User: The target is holo-[acyl-carrier-protein] synthase from an unclassified Mycolicibacterium.

Target sequence: MTELVPPPGYRIRTGCDIVAVAEVEQSIARFGDRYLRRVFTPGELSYSDGPDRAARLAARFAAKEAVIKAFAEPSAAFGFFDVEVETVGSVPRLVFRGTAARLAAEQGWVSSSVSLTHAPCHAAAMVAASCVESPRSTNG

Starting nanobody, numbered sequentially along the chain: QVQLVESGGALVQPGGSLRLSCAASGFILRTALIRWYRQAPGKEREWVAGMLPNNTGISYEDSVKGRFTISRDDARNTVYLQMNSLKPEDTAVYYCNVALPRNYWGQGTQVTVSS

The predicted pose of the binder on its target:
């Protein structure tokens, strides 16, 4: 039996983003610790310490943007901490707060996954979410 | 077989508190999307609070934020909705919803806030 008929109300949402490492480097050079603490959570900063810090931070920034694109809600406003990349046993996962947590619950995000990568000049992130259609009724 | 059993609904005075429970069997709550909904008479069912899988986020509808708290006890496979500072407009049947490939619903528990 093939899986050609998906469950009703099931859908996949995706988002991706590419960030120039130089943008993060320039922001650090110009604003220092104020930039870092405004944009990144303590966990993101701690995990990114060491070699290639700007590239690893650029990947986390790309992940935040990728999640926002996956929601596909152009009127929604997000804070930088609404999406956090948390590393558990060297595996990244997404943690949601504020508007992002609300949209994820409303859109039925039963599973999500994030992949991060970087190269000398760019970093990228891809997000995929399995979603169950909202049980909200608008008929009647 | 998946089962959700809500309890804790009662008649309470304005400003009072209640804790609703939703006990689950047939699957593990920690890895599921968990939502509370409510439906007042003559109104559409509305989302109240949500808990994302694996502790990855909690959220509330604006009118209950600061008053309601969703939590989960993994050992008892039970989710709770602590409701404080209750108002007459919170009067509704409250439903526990678990979303896996499909939605599962409890039977509902009546909360009435009245003098």
């Amino acid at each position: 039996m093939t899986e050609l008929v998906p469950p009703p109300g099931y859908r996949i949402r995706t988002g991706c983003d590419i960030v120039a490492v130089a943008e993060v480097e320039q922001s650090i050079a110009r604003f220092g610790d104020r930039y870092l603490r405004r944009v990144f959570t303590p966990g993101e900063l701690s995990y990114s310490d060491g070699p290639d810090r700007a590239a690893r931070l650029a990947a986390r920034f790309a992940a935040k943007e990728a999640v926002i694109k996956a929601f596909a809600e152009p009127s929604a406003a997000f804070g930088f901490f609404d999406v956090e990349v948390e590393t558990v046993g060297s595996v990244p996962r997404l943690v949601f707060r504020g508007t992002a947590a609300r949209l994820a619950a409303e859109q039925g995000w039963v599973s999500s996954s994030v992949s991060l990568t970087h190269a000398p000049c760019h970093a990228a992130a891809m997000v995929a979410a399995s979603c169950v259609e909202s049980p909200r009724s608008t008929n009647g | 077989q998946v089962q959700l059993v809500e309890s804790g609904g009662a008649l309470v005075q304005p400003g009072g508190s209640l804790r609703l429970s939703c006990a689950a069997s047939g699957f593990i709550l920690r890895t599921a999307l968990i939502r509370w909904y409510r439906q007042a008479p003559g109104k559409e069912r509305e989302w109240v609070a949500g808990m994302l899988p694996n502790n990855t986020g909690i959220s509330y509808e604006d009118s209950v934020k600061g008053r309601f708290t969703i939590s989960r006890d993994d050992a008892r496979n039970t989710v709770y909705l602590q409701m404080n500072s209750l108002k007459p407009e919170d009067t509704a049947v409250y439903y526990c919803n678990v979303a896996l490939p499909r939605n599962y619903w409890g039977q509902g528990t009546q909360v009435t806030v009245s003098s």

Model: Every structure and binding verdict here is a prediction from a modeled interface, not a measurement.

User: How does S59Q in the nanobody's CDR2 fare?

Model: It is much less likely to bind, by the model. The binder's Ser59 lies against Ala101 and Arg102 in a target helix and hydrogen-bonds to the Ala101 backbone. With glutamine, no reliable complex emerges. The longer side chain probably overshoots a bond that a short hydroxyl reaches comfortably. The starting design remains the incumbent.

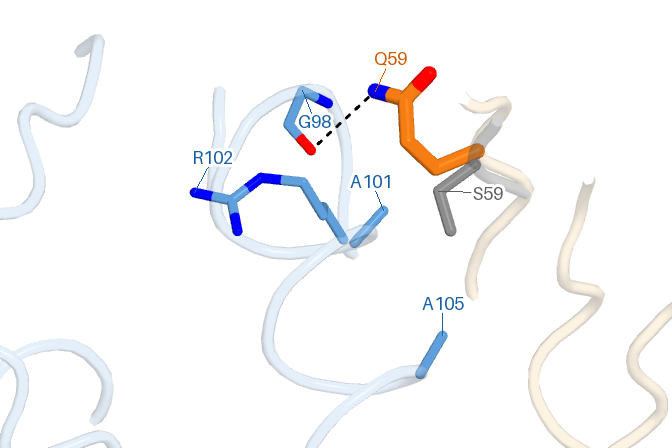
S59Q near the target's Ala101, Arg102 and Ala105, with the old side chain gray, the new one orange and target residues blue. Throughout, dashed lines are the polar contacts of just the one model drawn; the text follows the consensus of the predictions, so the two can differ.

User: What about N55D, in the same loop?

Model: The model finds this candidate about as likely to bind as the incumbent, which stays. The binder's Asn55 only grazes the target's Arg93. Aspartate could in principle pair with that arginine, but it makes no lasting contact.

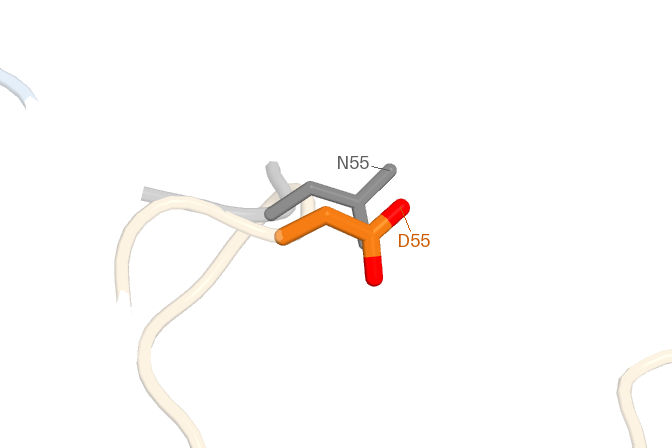
N55D, with no target residue near enough to draw.

User: And G57E+L100V?

Model: Predicted binding becomes far less likely, so neither mutation is kept. The binder's Gly57 in CDR2 brushes the target's Phe96, while Leu100 in CDR3 has no regular partner. The candidate cannot be placed with confidence. Glutamate may crowd a spot where glycine needs almost no room, but the paired change leaves the cause open.

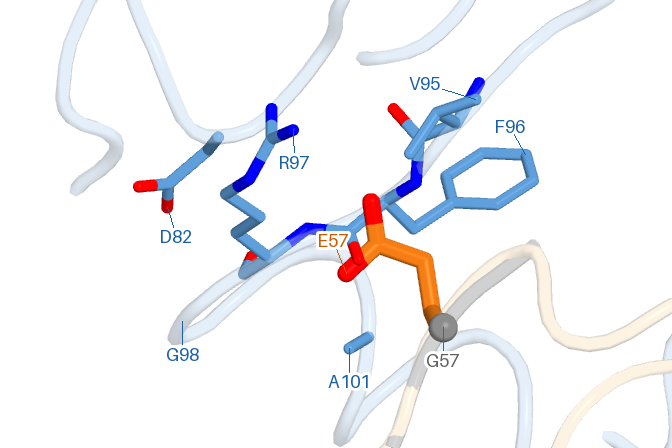
G57E beside the target's Val95, Phe96 and Arg97, with the designs superimposed.

User: What happens with G57L+S59F?

Model: By the model, this pair is much less likely to bind, and it is dropped. Leucine adds bulk near the target's Phe96, and phenylalanine removes the hydroxyl that bonds to the target's Ala101. No dependable pose remains. Either mutation could be responsible, although the result fits a need for a small residue at binder position 59.

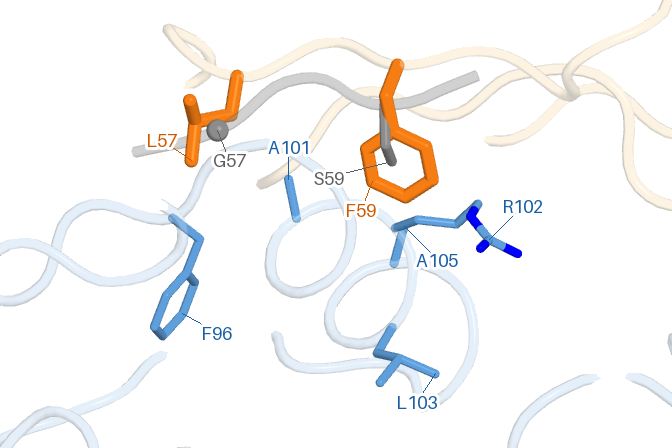
G57L+S59F near the target's Phe96, Ala101 and Arg102.

User: How does L33S in CDR1 compare?

Model: The modeled chance of binding falls sharply, and the incumbent stands. The binder's Leu33 rests on the target's Gly108 and Val110, just past the helix. Serine is shorter and polar, so it probably leaves that nonpolar patch uncovered, and the model finds no convincing arrangement.

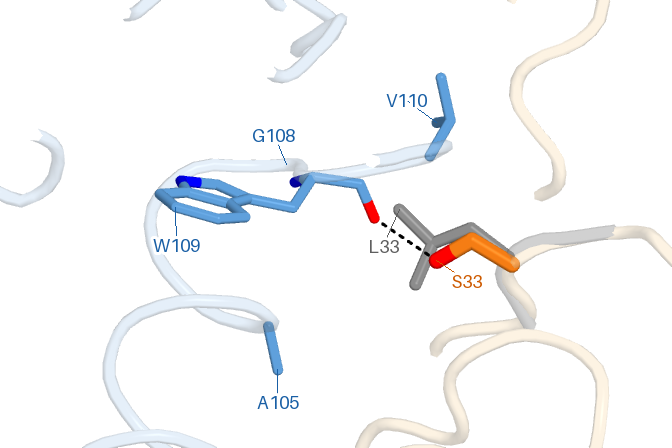
L33S facing the target's Gly108, Trp109 and Val110.

User: What does L100M do?

Model: It leaves the predicted likelihood of binding essentially unchanged. Neither leucine nor methionine at this CDR3 position touches the target consistently, so trading one hydrophobic chain for another has little to act on. The incumbent keeps its leucine.

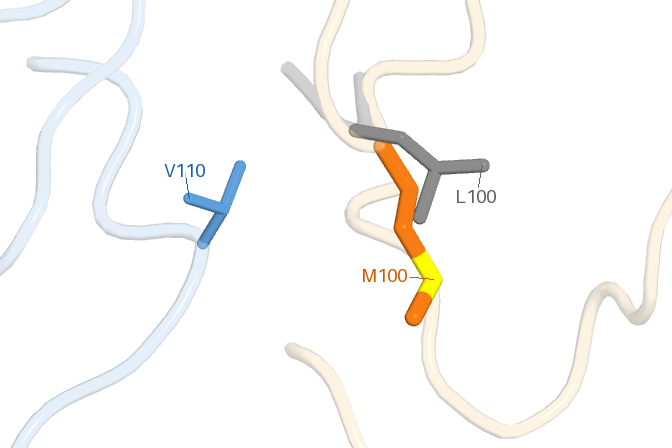
L100M with the target's Val110.

User: And N54G, in CDR2?

Model: This candidate is far less likely to bind, according to the model, and is set aside. The binder's Asn54 makes a backbone hydrogen bond with the target's Arg93, but the glycine version has no trustworthy pose. Glycine still has a backbone, so the cause may be indirect: its flexibility could loosen the turn that positions the bond.

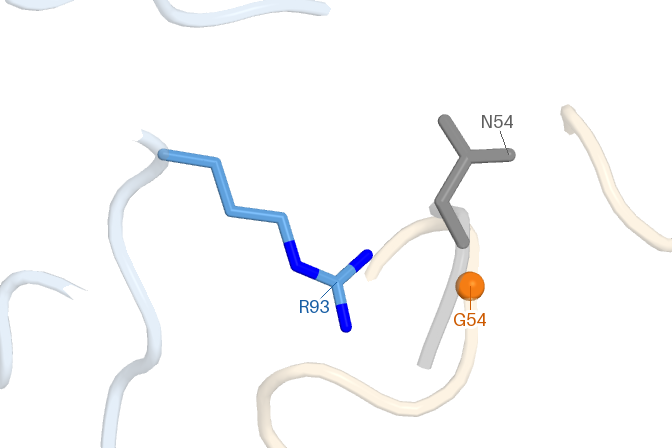
N54G next to the target's Arg93, with the designs superimposed.

User: What comes of L52E?

Model: The model rates it much less likely to bind, so leucine stays. The binder's Leu52 in CDR2 nestles against the target's Phe96, Ala104 and Ala105, where a strand meets the helix. With glutamate, the docking becomes uncertain. Burying a charge among nonpolar side chains is costly, which plausibly explains the loss.

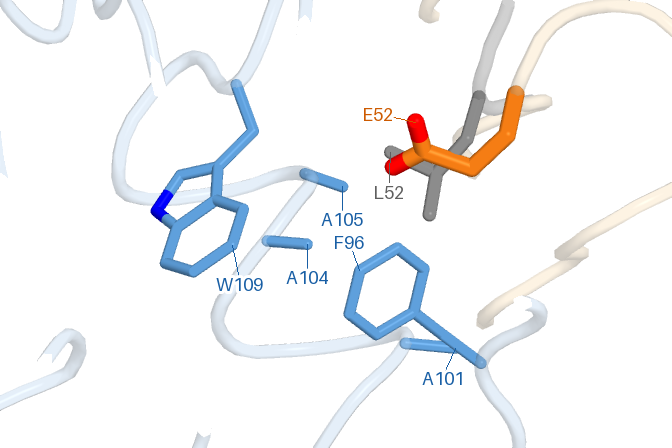
L52E among the target's Phe96, Ala104 and Ala105, with the designs superimposed.

User: How about N55R+T56L?

Model: It is less likely to bind, by the model, and is not carried forward. Arg55 gives up the light touch of Asn55 on the target's Arg93. Leu56 keeps the backbone-to-backbone hydrogen bond that Thr56 makes with the target's Phe96, and also leans on Arg93. The binder's Tyr60 gains a backbone hydrogen bond with the target's Arg102, but the bond from its Asn54 to Arg93 disappears. That loss may outweigh the gains, though neither mutation can be singled out.

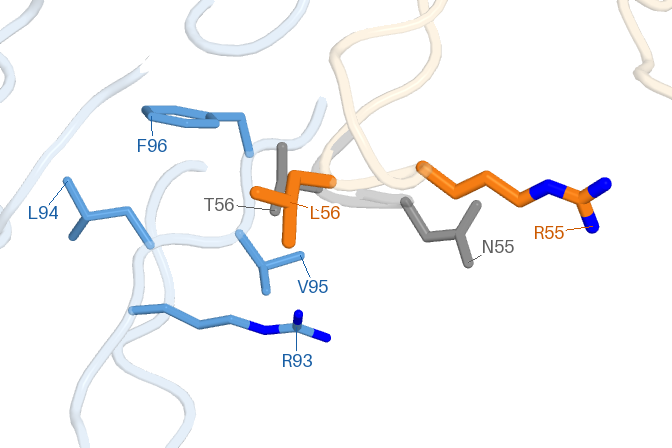
N55R+T56L along the target's strand from Arg93 to Phe96.

User: And T56W+G57L?

Model: Binding is far less likely in the prediction, and the incumbent holds. The binder's Thr56 and Gly57 both lie by the target's Phe96, where the two backbones come close enough to hydrogen-bond. With tryptophan and leucine, no credible complex forms. The added bulk may keep the backbones apart, but each mutation's share is unknown.

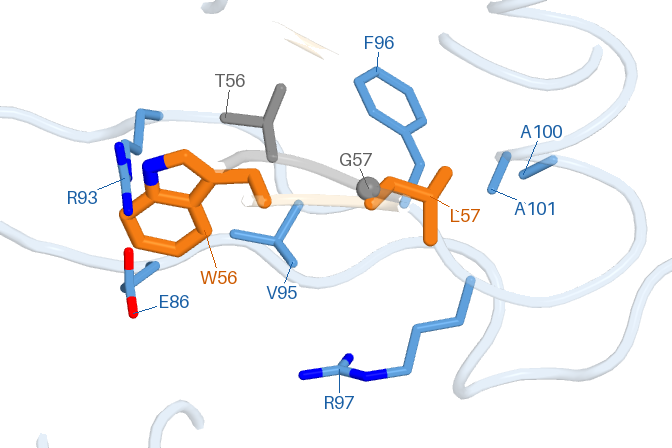
T56W+G57L near the target's Arg93, Val95 and Phe96, with the designs superimposed.

User: What about T56S+L100M?

Model: This candidate is more likely to bind, by the model, and becomes the incumbent with both mutations. The binder's Ser56 preserves the backbone bond to the target's Phe96, and Met100 has no stable contact. Since L100M alone makes little difference, serine is the likelier contributor, alone or together with methionine. Losing threonine's methyl group may ease the fit against the strand, although the contacts show no change.

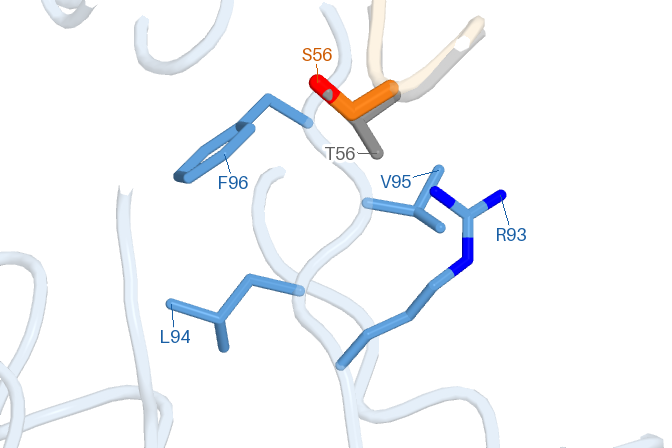
T56S beside the target's Arg93, Leu94, Val95 and Phe96.

User: How does T31N+G50V fare?

Model: Against the new incumbent, its modeled chance of binding is far lower, so both mutations are discarded. The binder's Thr31 in CDR1 has no consistent contact, while Gly50 in CDR2 just reaches the target's Ala105. The candidate's placement is unreliable. A branched valine could push against the helix, but an effect of Asn31 cannot be excluded.

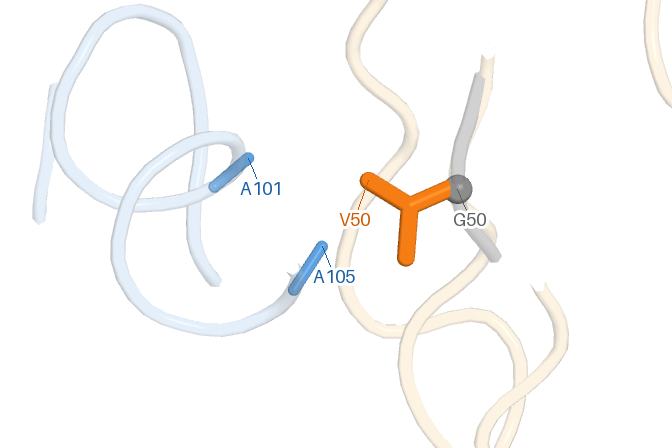
G50V near the target's Ala101 and Ala105, with the designs superimposed.

User: What does I28T in CDR1 do?

Model: The model makes it more likely to bind, and it joins the incumbent. Neither isoleucine nor threonine at binder position 28 stays in touch with the target, so the contacts do not explain the gain.

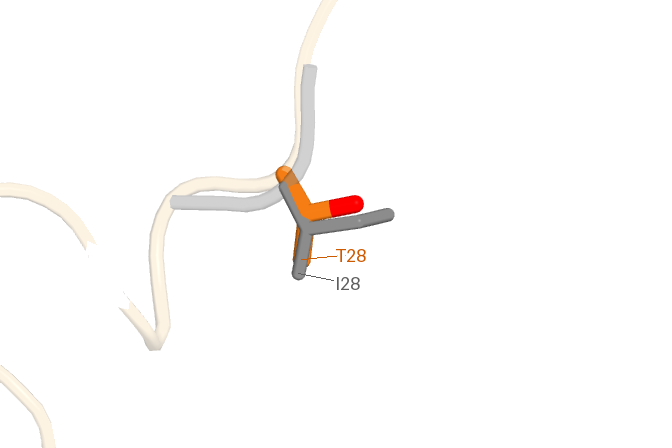
I28T, with no target residue close enough to show.

User: And P101R in CDR3?

Model: Predicted binding becomes more likely, and this mutation is carried forward too. In the incumbent, the binder's Pro101 sits against the target's Tyr10. Arginine instead skims the target's Pro7, Tyr10 and Val132. Its reach, or the backbone freedom gained by removing proline, may help the loop settle, but such faint contacts leave the reason uncertain.

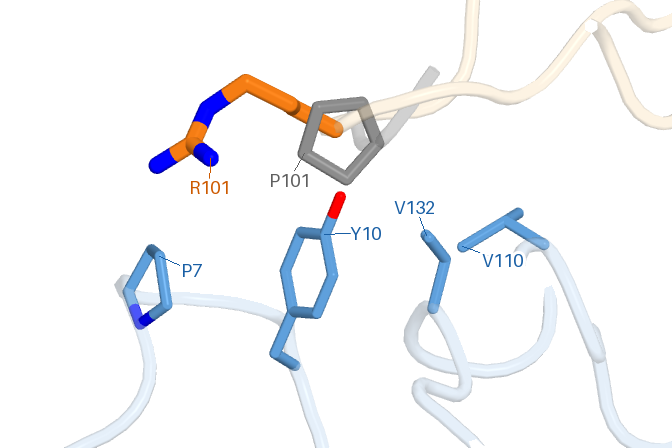
P101R near the target's Pro7, Tyr10, Val110 and Val132.

User: What happens with R35Y in CDR1?

Model: It is much less likely to bind, by the model, so arginine stays. The binder's Arg35 hydrogen-bonds to the backbone of the target's Ala105 and lies against Pro135. With tyrosine, the nanobody docks differently, and the new side chain bonds to the target's Ser27 and rests on Phe31. Arginine's long, positive side chain suits the exposed carbonyls at a helix end, so it probably anchors the original pose.

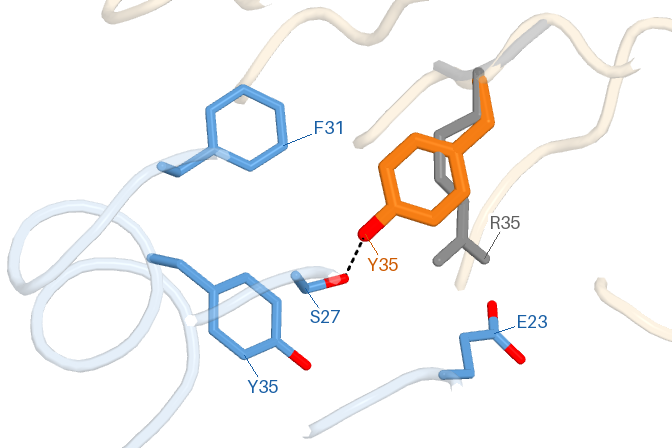
R35Y with the target's Glu23, Ser27, Phe31 and Tyr35, with the designs superimposed.

User: And S56Y?

Model: The model judges it far less likely to bind, and serine is retained. The binder's Tyr56 keeps the backbone bond to the target's Phe96, and both presses on and hydrogen-bonds to the target's Arg93. Yet the binder's Asn54 loses its backbone bond with Arg93, just as in N55R+T56L. A large side chain at position 56 seems to engage Arg93 at the expense of the loop's existing fit, so added contacts need not mean a better design.

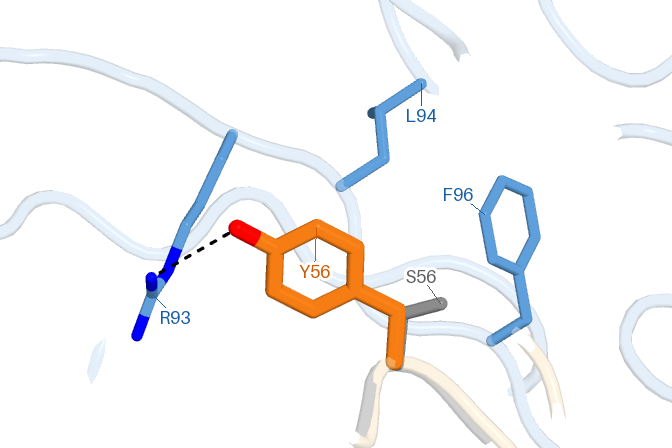
S56Y beside the target's Arg93, Leu94 and Phe96.

User: Which design is best overall?

Model: The incumbent carrying I28T+T56S+L100M+P101R is far more likely to bind than the start, by the model, and its interface is predicted with confidence. Most starting contacts persist. The binder's Trp47 now also reaches the target's Glu106, and its Asn103 hydrogen-bonds to the backbone of the target's Glu133 instead of resting on Pro135.

Final sequence: QVQLVESGGALVQPGGSLRLSCAASGFTLRTALIRWYRQAPGKEREWVAGMLPNNSGISYEDSVKGRFTISRDDARNTVYLQMNSLKPEDTAVYYCNVAMRRNYWGQGTQVTVSS

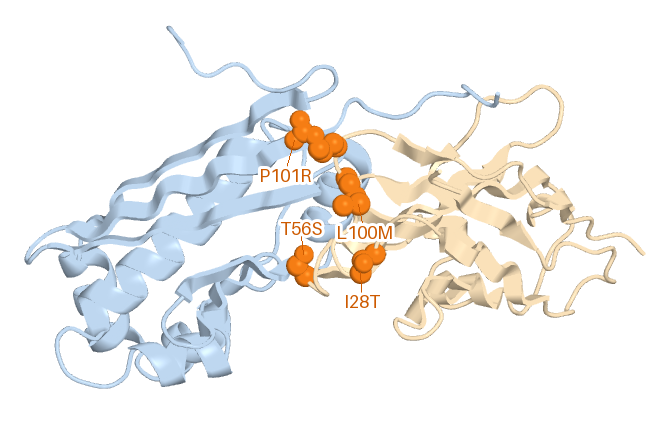
The whole final complex, with the target pale blue, the binder pale orange and side chains that differ from the start as orange spheres.

User: What does this target want from a binder?

Model: The predictions favor hydrophobic side chains over its nonpolar patches: the binder's Leu33 on the target's Gly108 and Val110, and Leu52 on Phe96, Ala104 and Ala105. They favor polar anchors on the helix backbone, with a long arginine at binder position 35 for the target's Ala105 and a short serine at 59 for Ala101. Along the target's Arg93 to Phe96 strand, they favor a compact CDR2 that keeps Asn54 and a small residue at 56, preferably serine.

The binder's framework aromatics complete the modeled interface, with Trp47 on the helix and Tyr37 and Trp105 on the target's Pro135, though no candidate tests them. Toward the edge, the predictions prefer threonine at binder position 28 and arginine at 101, while 55 and 100 tolerate conservative swaps.

They disfavor serine at binder position 33, tyrosine at 35, a negative charge at 52, glycine at 54 and larger side chains at 56 or 59. The glycines at 50 and 57 also look worth keeping, though that evidence comes only from paired mutations.